# A minibinder against a CdiA C-terminal domain protein

The target is a bacterial protein annotated as containing a tRNA nuclease CdiA C-terminal domain. Its binding site combines a helix, a neighbouring strand and nearby loops, and the binder is a helical miniprotein of 66 residues.

Target sequence: MKKGIITKEIGASPNYDENKAGDYFANLGYDIFFLTISKTLHHTSPDIEMCDKKWEIKTPKGNGKYTIEHLIQHASKQSKYIIIDLRQCKMSESKALSKIQTESSLRKVIKTVLVITKSKNLLILKGKFGNMKA

Starting binder: MPSPAERARAALRRLIERLESGEISADEADRILERILPALGIFNEPGAEEDQALLQRFFQALIARQ

Predicted structure:
Amino acid sequence: MKKGIITKEIGASPNYDENKAGDYFANLGYDIFFLTISKTLHHTSPDIEMCDKKWEIKTPKGNGKYTIEHLIQHASKQSKYIIIDLRQCKMSESKALSKIQTESSLRKVIKTVLVITKSKNLLILKGKFGNMKA
Amino acid sequence: MPSPAERARAALRRLIERLESGEISADEADRILERILPALGIFNEPGAEEDQALLQRFFQALIARQ
Repeated sequence: MKKGIITKEIGASPNYDENKAGDYFANLGYDIFFLTISKTLHHTSPDIEMCDKKWEIKTPKGNGKYTIEHLIQHASKQSKYIIIDLRQCKMSESKALSKIQTESSLRKVIKTVLVITKSKNLLILKGKFGNMKA
Repeated sequence: MPSPAERARAALRRLIERLESGEISADEADRILERILPALGIFNEPGAEEDQALLQRFFQALIARQ
């Protein structure tokens, strides 16, 4: 079993949650490259590069009525490729997955949504990843 | 001998049918799904693509009920 390599752009400062998500994919064998914040006006940077795509990582922790909606809306402005890590989420997993599915379906700009479940499984809720698709 | 994943997949198919027919409520369907999720959609395991497709069908049925 070959684990992926984690590297980072000079100046990148991934937080705890981003490191946990990166570690998850590295343990599956994917190379992870953490990106730094862009200084370009009106430009935002996704969190990582993996599989020749740039991904935004979101780690919901609350159980508020609009937590998932706001999180997906924000993520969609930063990348077409979104990773959601539910391992720290207080919302029931089925409810969170339902909301993620609904919000992702509403936004054509979103191409791929990956979800790390509380049981540490990887689900593809939109698009494809590796040799699997939604 | 069906594996845990195969049993979860069969349970999900039955759940979808019950939800689509109106036999159970959306809330009851959510609770049942939560019990089968841990064995479902194991990445790169046989049947994972079918699990993804079944989940899509489940959520579409759930949305239609709301």

All structures and binding outcomes here are computed predictions rather than measurements.

At the start, binder helix 2 lies against target E93, S94 and L97. The following loop reaches target N121, L122, F129 and M132, while helix 3 meets the strand at L123–L125 and the helix at L97–Q101. Each mutant is compared with the parent sequence, the best design up to that point.

## F43→E

Binder F43, in the loop, packs against target L122, F129 and M132. With glutamate here, predicted affinity is essentially unchanged. The binder adopts a different pose, however, with E43 only grazing target M1, so the tie says little about whether the original patch tolerates a charge. The parent keeps F43.

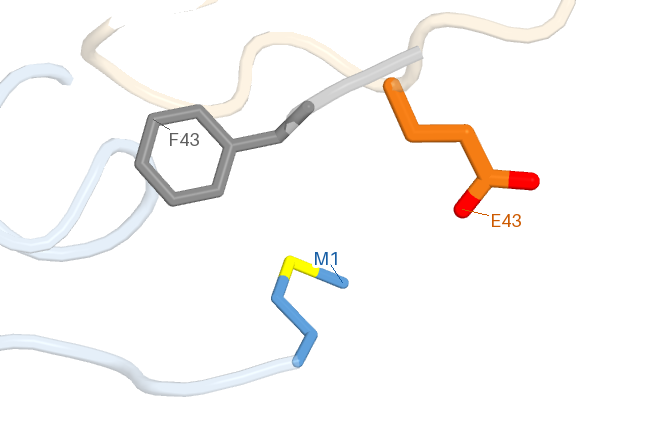
F43→E near target M1, with the old binder laid onto the new pose; the old side chain is gray, the new one orange and target residues blue. These views use one predicted model apiece and draw its polar contacts as dashes; the text goes by what most predictions agree on, which may be fewer bonds.

## D30→H

In helix 2, binder D30 hydrogen-bonds to target S94 through its backbone. Histidine is predicted to improve binding greatly. H30 hydrogen-bonds to S94 and packs against both S94 and K95, although binder L37 loses touch with S94. The imidazole probably helps by combining polar bonding with a broad packing surface. This mutant becomes the parent sequence.

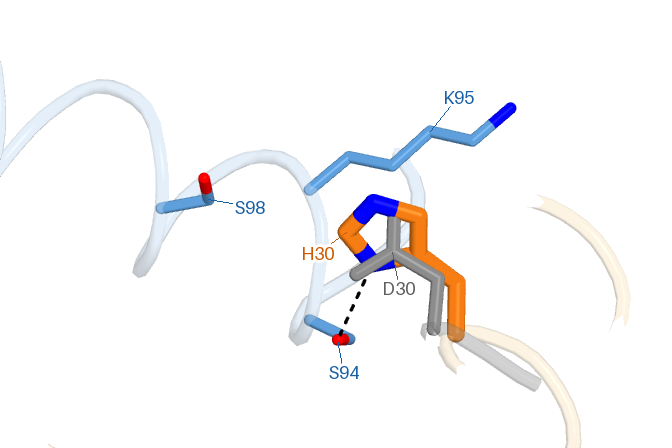
D30→H with target S94, K95 and S98.

## G41→I

Binder G41, a loop residue, only brushes target N121. Isoleucine leaves predicted affinity about where it was. The larger side chain makes no firmer contact and seems to find nothing to fill, while helix 2 loses some packing on target E93 and L97. Glycine stays.

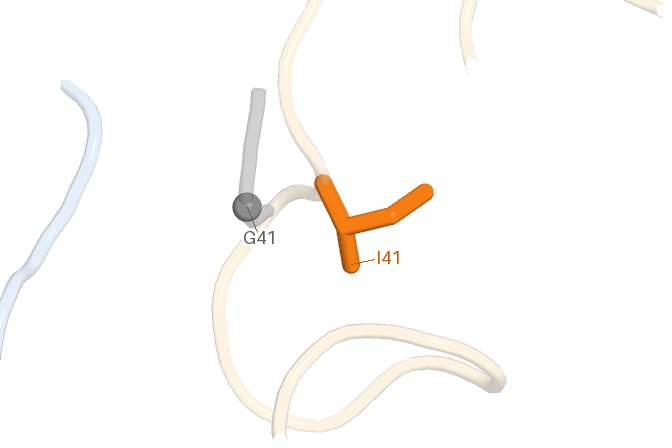
G41→I, with no target residue close enough to be drawn.

## R35→E

Binder R35 sits in helix 2 without any lasting target contact. Reversing its charge has no appreciable effect on predicted binding. E35 also stays clear of the target, which likely explains the indifference. The substitution is not kept.

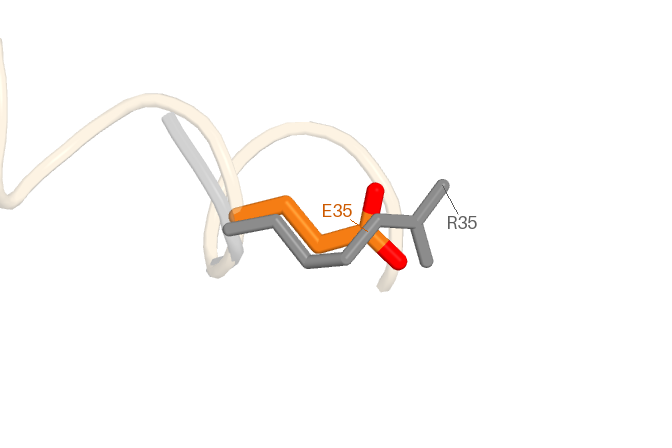
R35→E, with no target residue near enough to show.

## N44→F

Binder loop residue N44 lightly touches target Y30, N131 and M132. On substitution with phenylalanine, predicted affinity decreases. The ring does pack on Y30 and M132, but binder A48 loses M132 and binder E34 loses its packing on target S92 and E93. Despite further gains along the target strand, the new contacts apparently cost more than they return, and N44 remains.

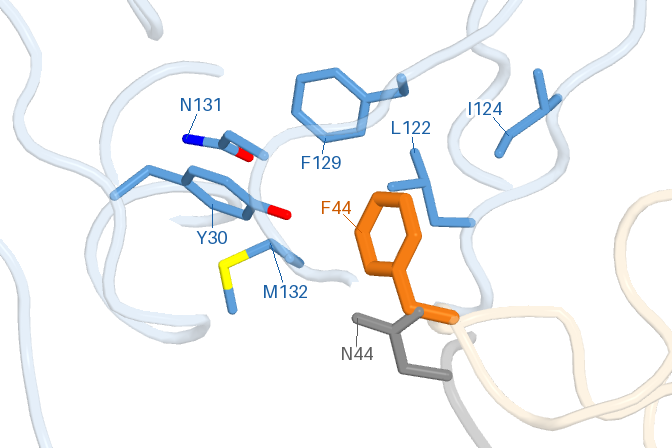
N44→F among target Y30, L122, I124, F129, N131 and M132.

## I42→L

In the same loop, binder I42 makes only glancing contact with target N121. Its isomer leucine is predicted to improve binding. L42 packs on N121 and L123, though binder L37 slips off target L97. Moving the branch point farther from the backbone plausibly lets the side chain settle against the strand. L42 joins H30 in the parent sequence.

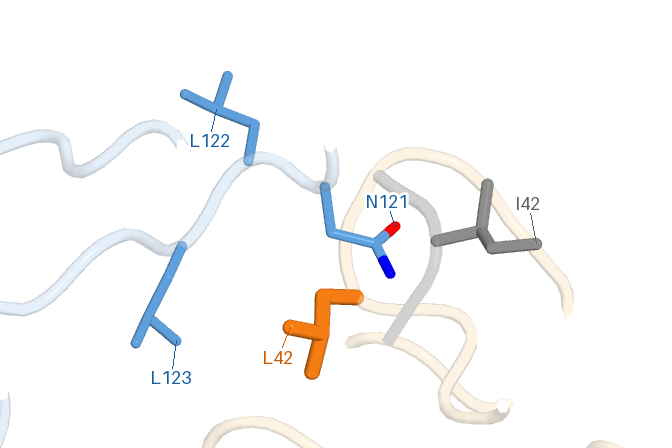
I42→L beside target N121, L122 and L123.

## L37→A

Binder L37, in helix 2, now rests on target E93. Predicted affinity decreases when it is trimmed to alanine. The pose shifts, leaving A37 faintly touching target N121. Binder H30 moves from S94 to E93, and a salt bridge between binder D27 and target K95 breaks. Leucine's bulk seems to hold the helix in register, and it is retained.

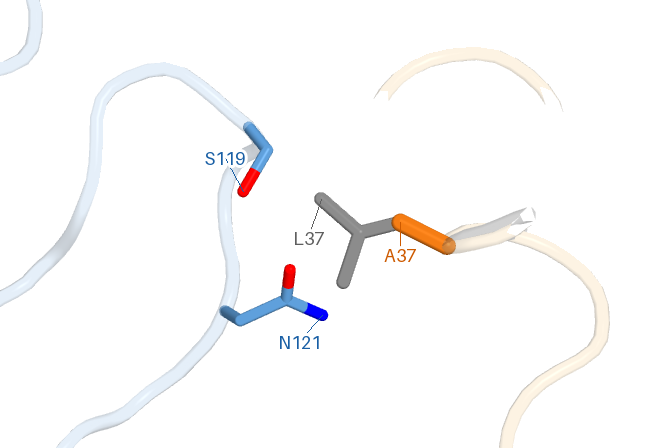
L37→A near target S119 and N121, with the old binder laid onto the new pose.

## A48→I

Binder A48, in helix 3, packs against target M132. Isoleucine is predicted to impair binding. I48 loses M132 and merely skims L122 and I124, while the binder shifts and L42 lets go of the target strand. A branched side chain is probably too large for this close approach, so the parent keeps alanine.

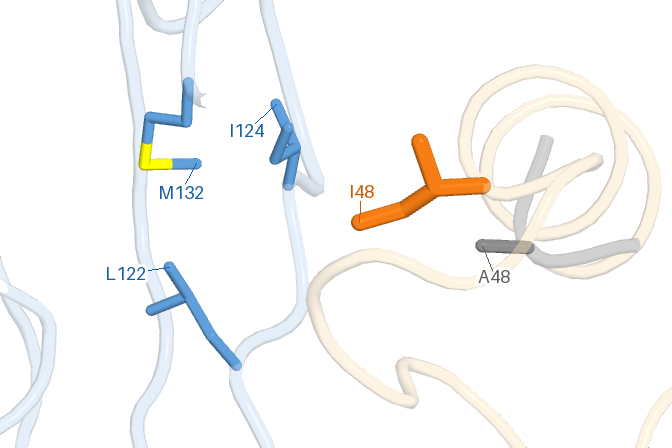
A48→I with target L122, I124 and M132.

## F59→K

Farther along helix 3, binder F59 lies on target L97, S98 and Q101. With lysine, predicted affinity decreases sharply. No reliable pose emerges, so new contacts cannot be described. A flexible, charged chain is presumably a poor stand-in for a flat nonpolar ring, and the mutant is set aside.

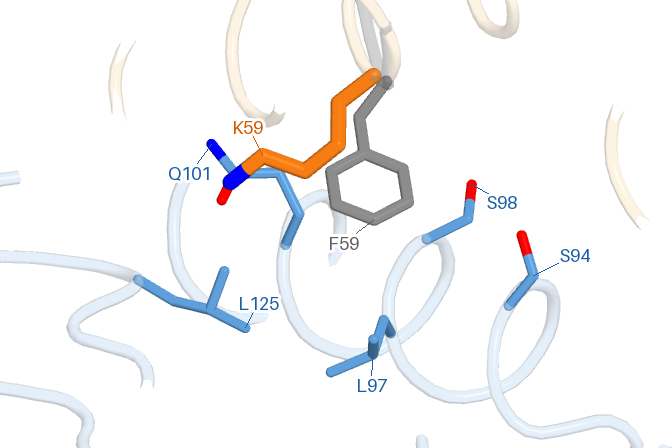
F59→K laid onto the earlier design's pose, with target S94, L97, S98, Q101 and L125.

## E34→L

Binder E34, in helix 2, hydrogen-bonds to target S92 and to the backbone of E93 and S94, and packs on both serines. Leucine is predicted to impair binding severely. L34 finds no stable partner, the pose shifts, and both the H30–S94 hydrogen bond and the D27–K95 salt bridge disappear. The carboxylate likely caps the exposed backbone NH groups at the start of the target helix, which a hydrocarbon cannot do. E34 stays.

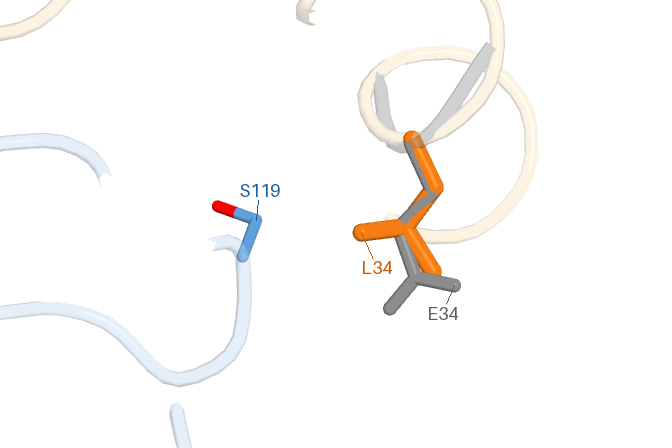
E34→L near target S119, with the old binder laid onto the new pose.

## F43→Y

In the current parent, binder F43 packs on target L122, I124, F129 and M132. Predicted affinity increases with tyrosine. Y43 keeps L122, F129 and M132, exchanges I124 for L28, and hydrogen-bonds to target Y30. The backbones of binder Y43 and G41 now bond to target N121 in place of L40, and L37 regains L97, while L42 loses L123. The hydroxyl appears to add a polar anchor without sacrificing the ring's fit. Y43 is carried forward.

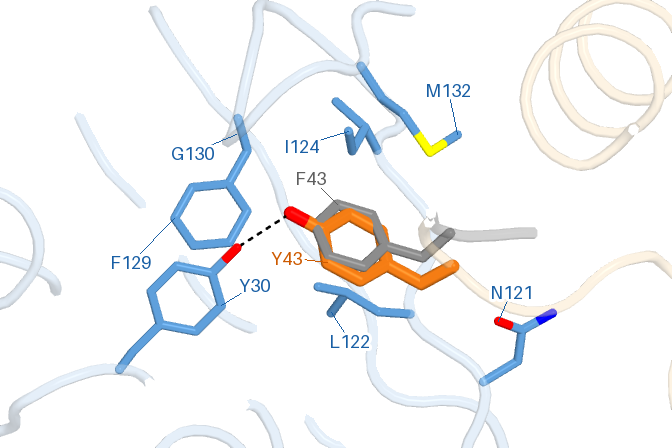
F43→Y with target Y30, N121, L122, I124, F129 and M132.

## L33→Q

Binder L33, in helix 2, packs against target S94. Glutamine brings a large decrease in predicted affinity. Q33 only grazes target E93 and S119 in a displaced pose, where binder H30 has left S94 and the D27–K95 salt bridge is gone. Although its partner is a serine, this position seems to need nonpolar packing. The parent is unchanged.

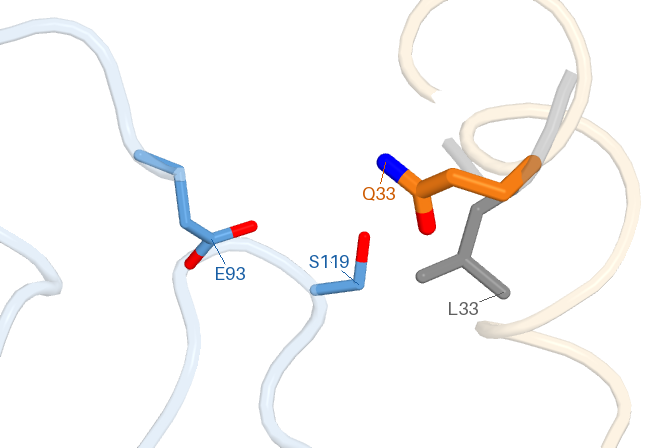
L33→Q near target E93 and S119, with the old binder laid onto the new pose.

## L33→H

The same leucine, resting on target S94, is next replaced by histidine. This substitution is predicted to impair binding strongly. The binder again shifts, H33 has only marginal contact with target S119 and N121, and the H30–S94 bond and D27–K95 bridge are lost. Both polar replacements thus dislodge the same contacts, suggesting that leucine seats helix 2. L33 is kept.

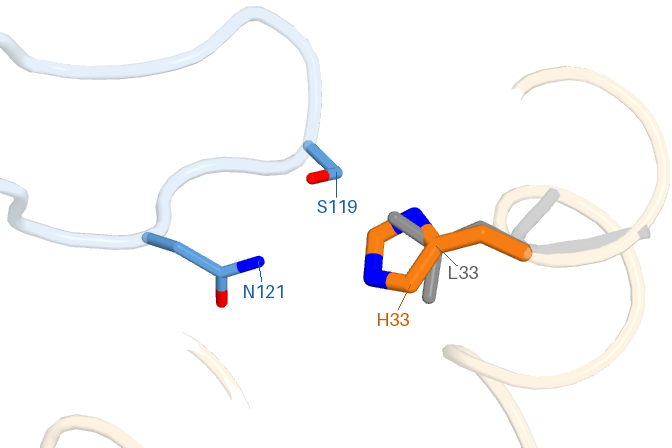
L33→H near target S119 and N121, with the old binder laid onto the new pose.

## Y43→I

Binder Y43 packs on target L28, L122, F129 and M132, and hydrogen-bonds to Y30 and, through its backbone, to N121. Predicted affinity decreases steeply with isoleucine. I43 touches the same nonpolar residues but makes neither hydrogen bond, and binder G41 loses its bond to N121 as L37 and L40 take over. In this pose, a greasy side chain alone seems unable to match a ring with a polar tip. Tyrosine remains.

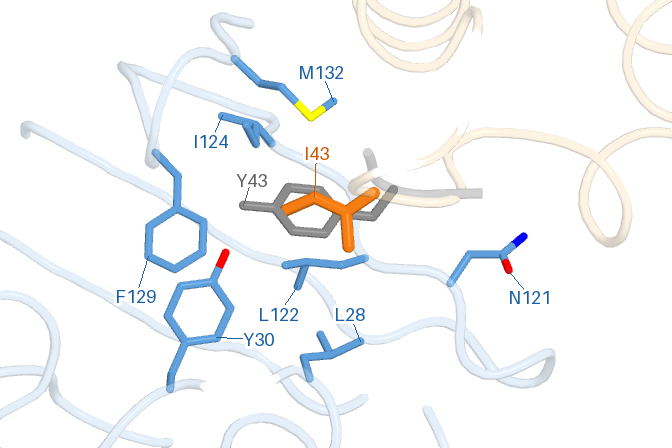
Y43→I among target L28, Y30, N121, L122, F129 and M132.

## L37→M

Binder L37 now packs on both target E93 and L97. Methionine is predicted to impair binding greatly. M37 leaves both for target T117, binder E34 loses its packing on E93, and the loop's bonds to N121 rearrange. Taken with the alanine mutant, this suggests that leucine's branched shape matters as well as its size. The parent keeps L37.

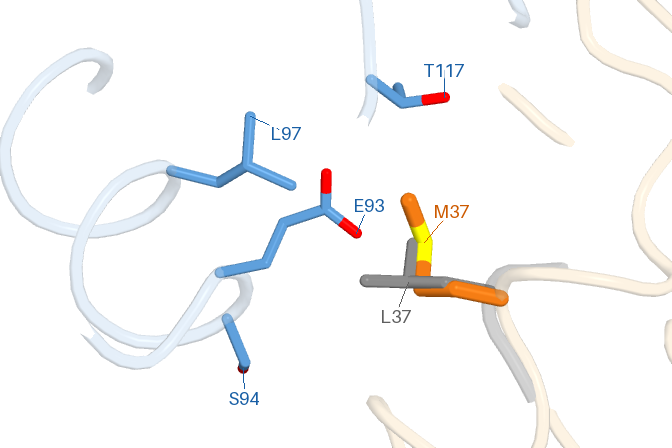
L37→M with target E93, S94, L97 and T117.

## F59→L

Binder F59 still covers target L97, S98 and Q101. With leucine in its place, predicted affinity decreases by a wide margin. L59 touches the same residues, so its own contacts do not explain the drop, though binder L37 loses L97 and E34 loses packing on S92. Since lysine also fares badly, the breadth of the aromatic ring may be what counts. F59 is retained.

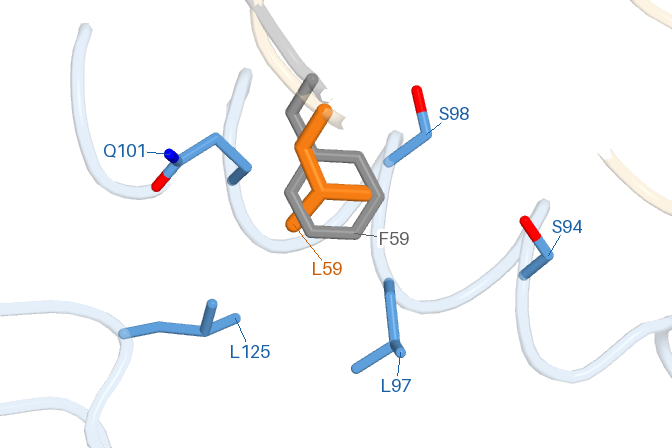
F59→L with target S94, L97, S98, Q101 and L125.

## The resulting design

The best design carries D30→H, I42→L and F43→Y. Its predicted affinity is far higher than that of the starting binder, and its interface is modelled with confidence.

Final binder: MPSPAERARAALRRLIERLESGEISADEAHRILERILPALGLYNEPGAEEDQALLQRFFQALIARQ

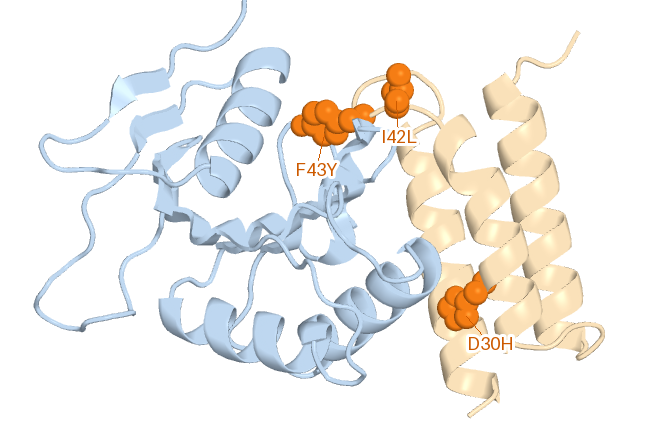
The whole final complex, with the target pale blue, the binder pale orange and side chains that differ from the start as orange spheres.

## What this target wants from a binder

Along target S92–L97, the predictions favor a helix that mixes polar anchors with well-fitted leucines: histidine at binder position 30, glutamate at 34, and leucine at 33 and 37. In the loop, they favor leucine at 42 against target N121, and tyrosine at 43, which covers the patch of L28, L122, F129 and M132 while bonding to Y30. Helix 3 does best with a small residue at 48 beside target M132 and phenylalanine at 59 across L97, S98 and Q101.

Binder D27 pairs with target K95, L55 packs on L123, and Q52 and Q56 bond to the target strand's backbone, but no mutant tests their contribution. The substitutions at 35 and 41 make little predicted difference. The predictions argue against polar residues at 33, a shorter or unbranched chain at 37, a nonpolar residue at 34, added bulk at 44 or 48, and aliphatic replacements for the rings at 43 and 59.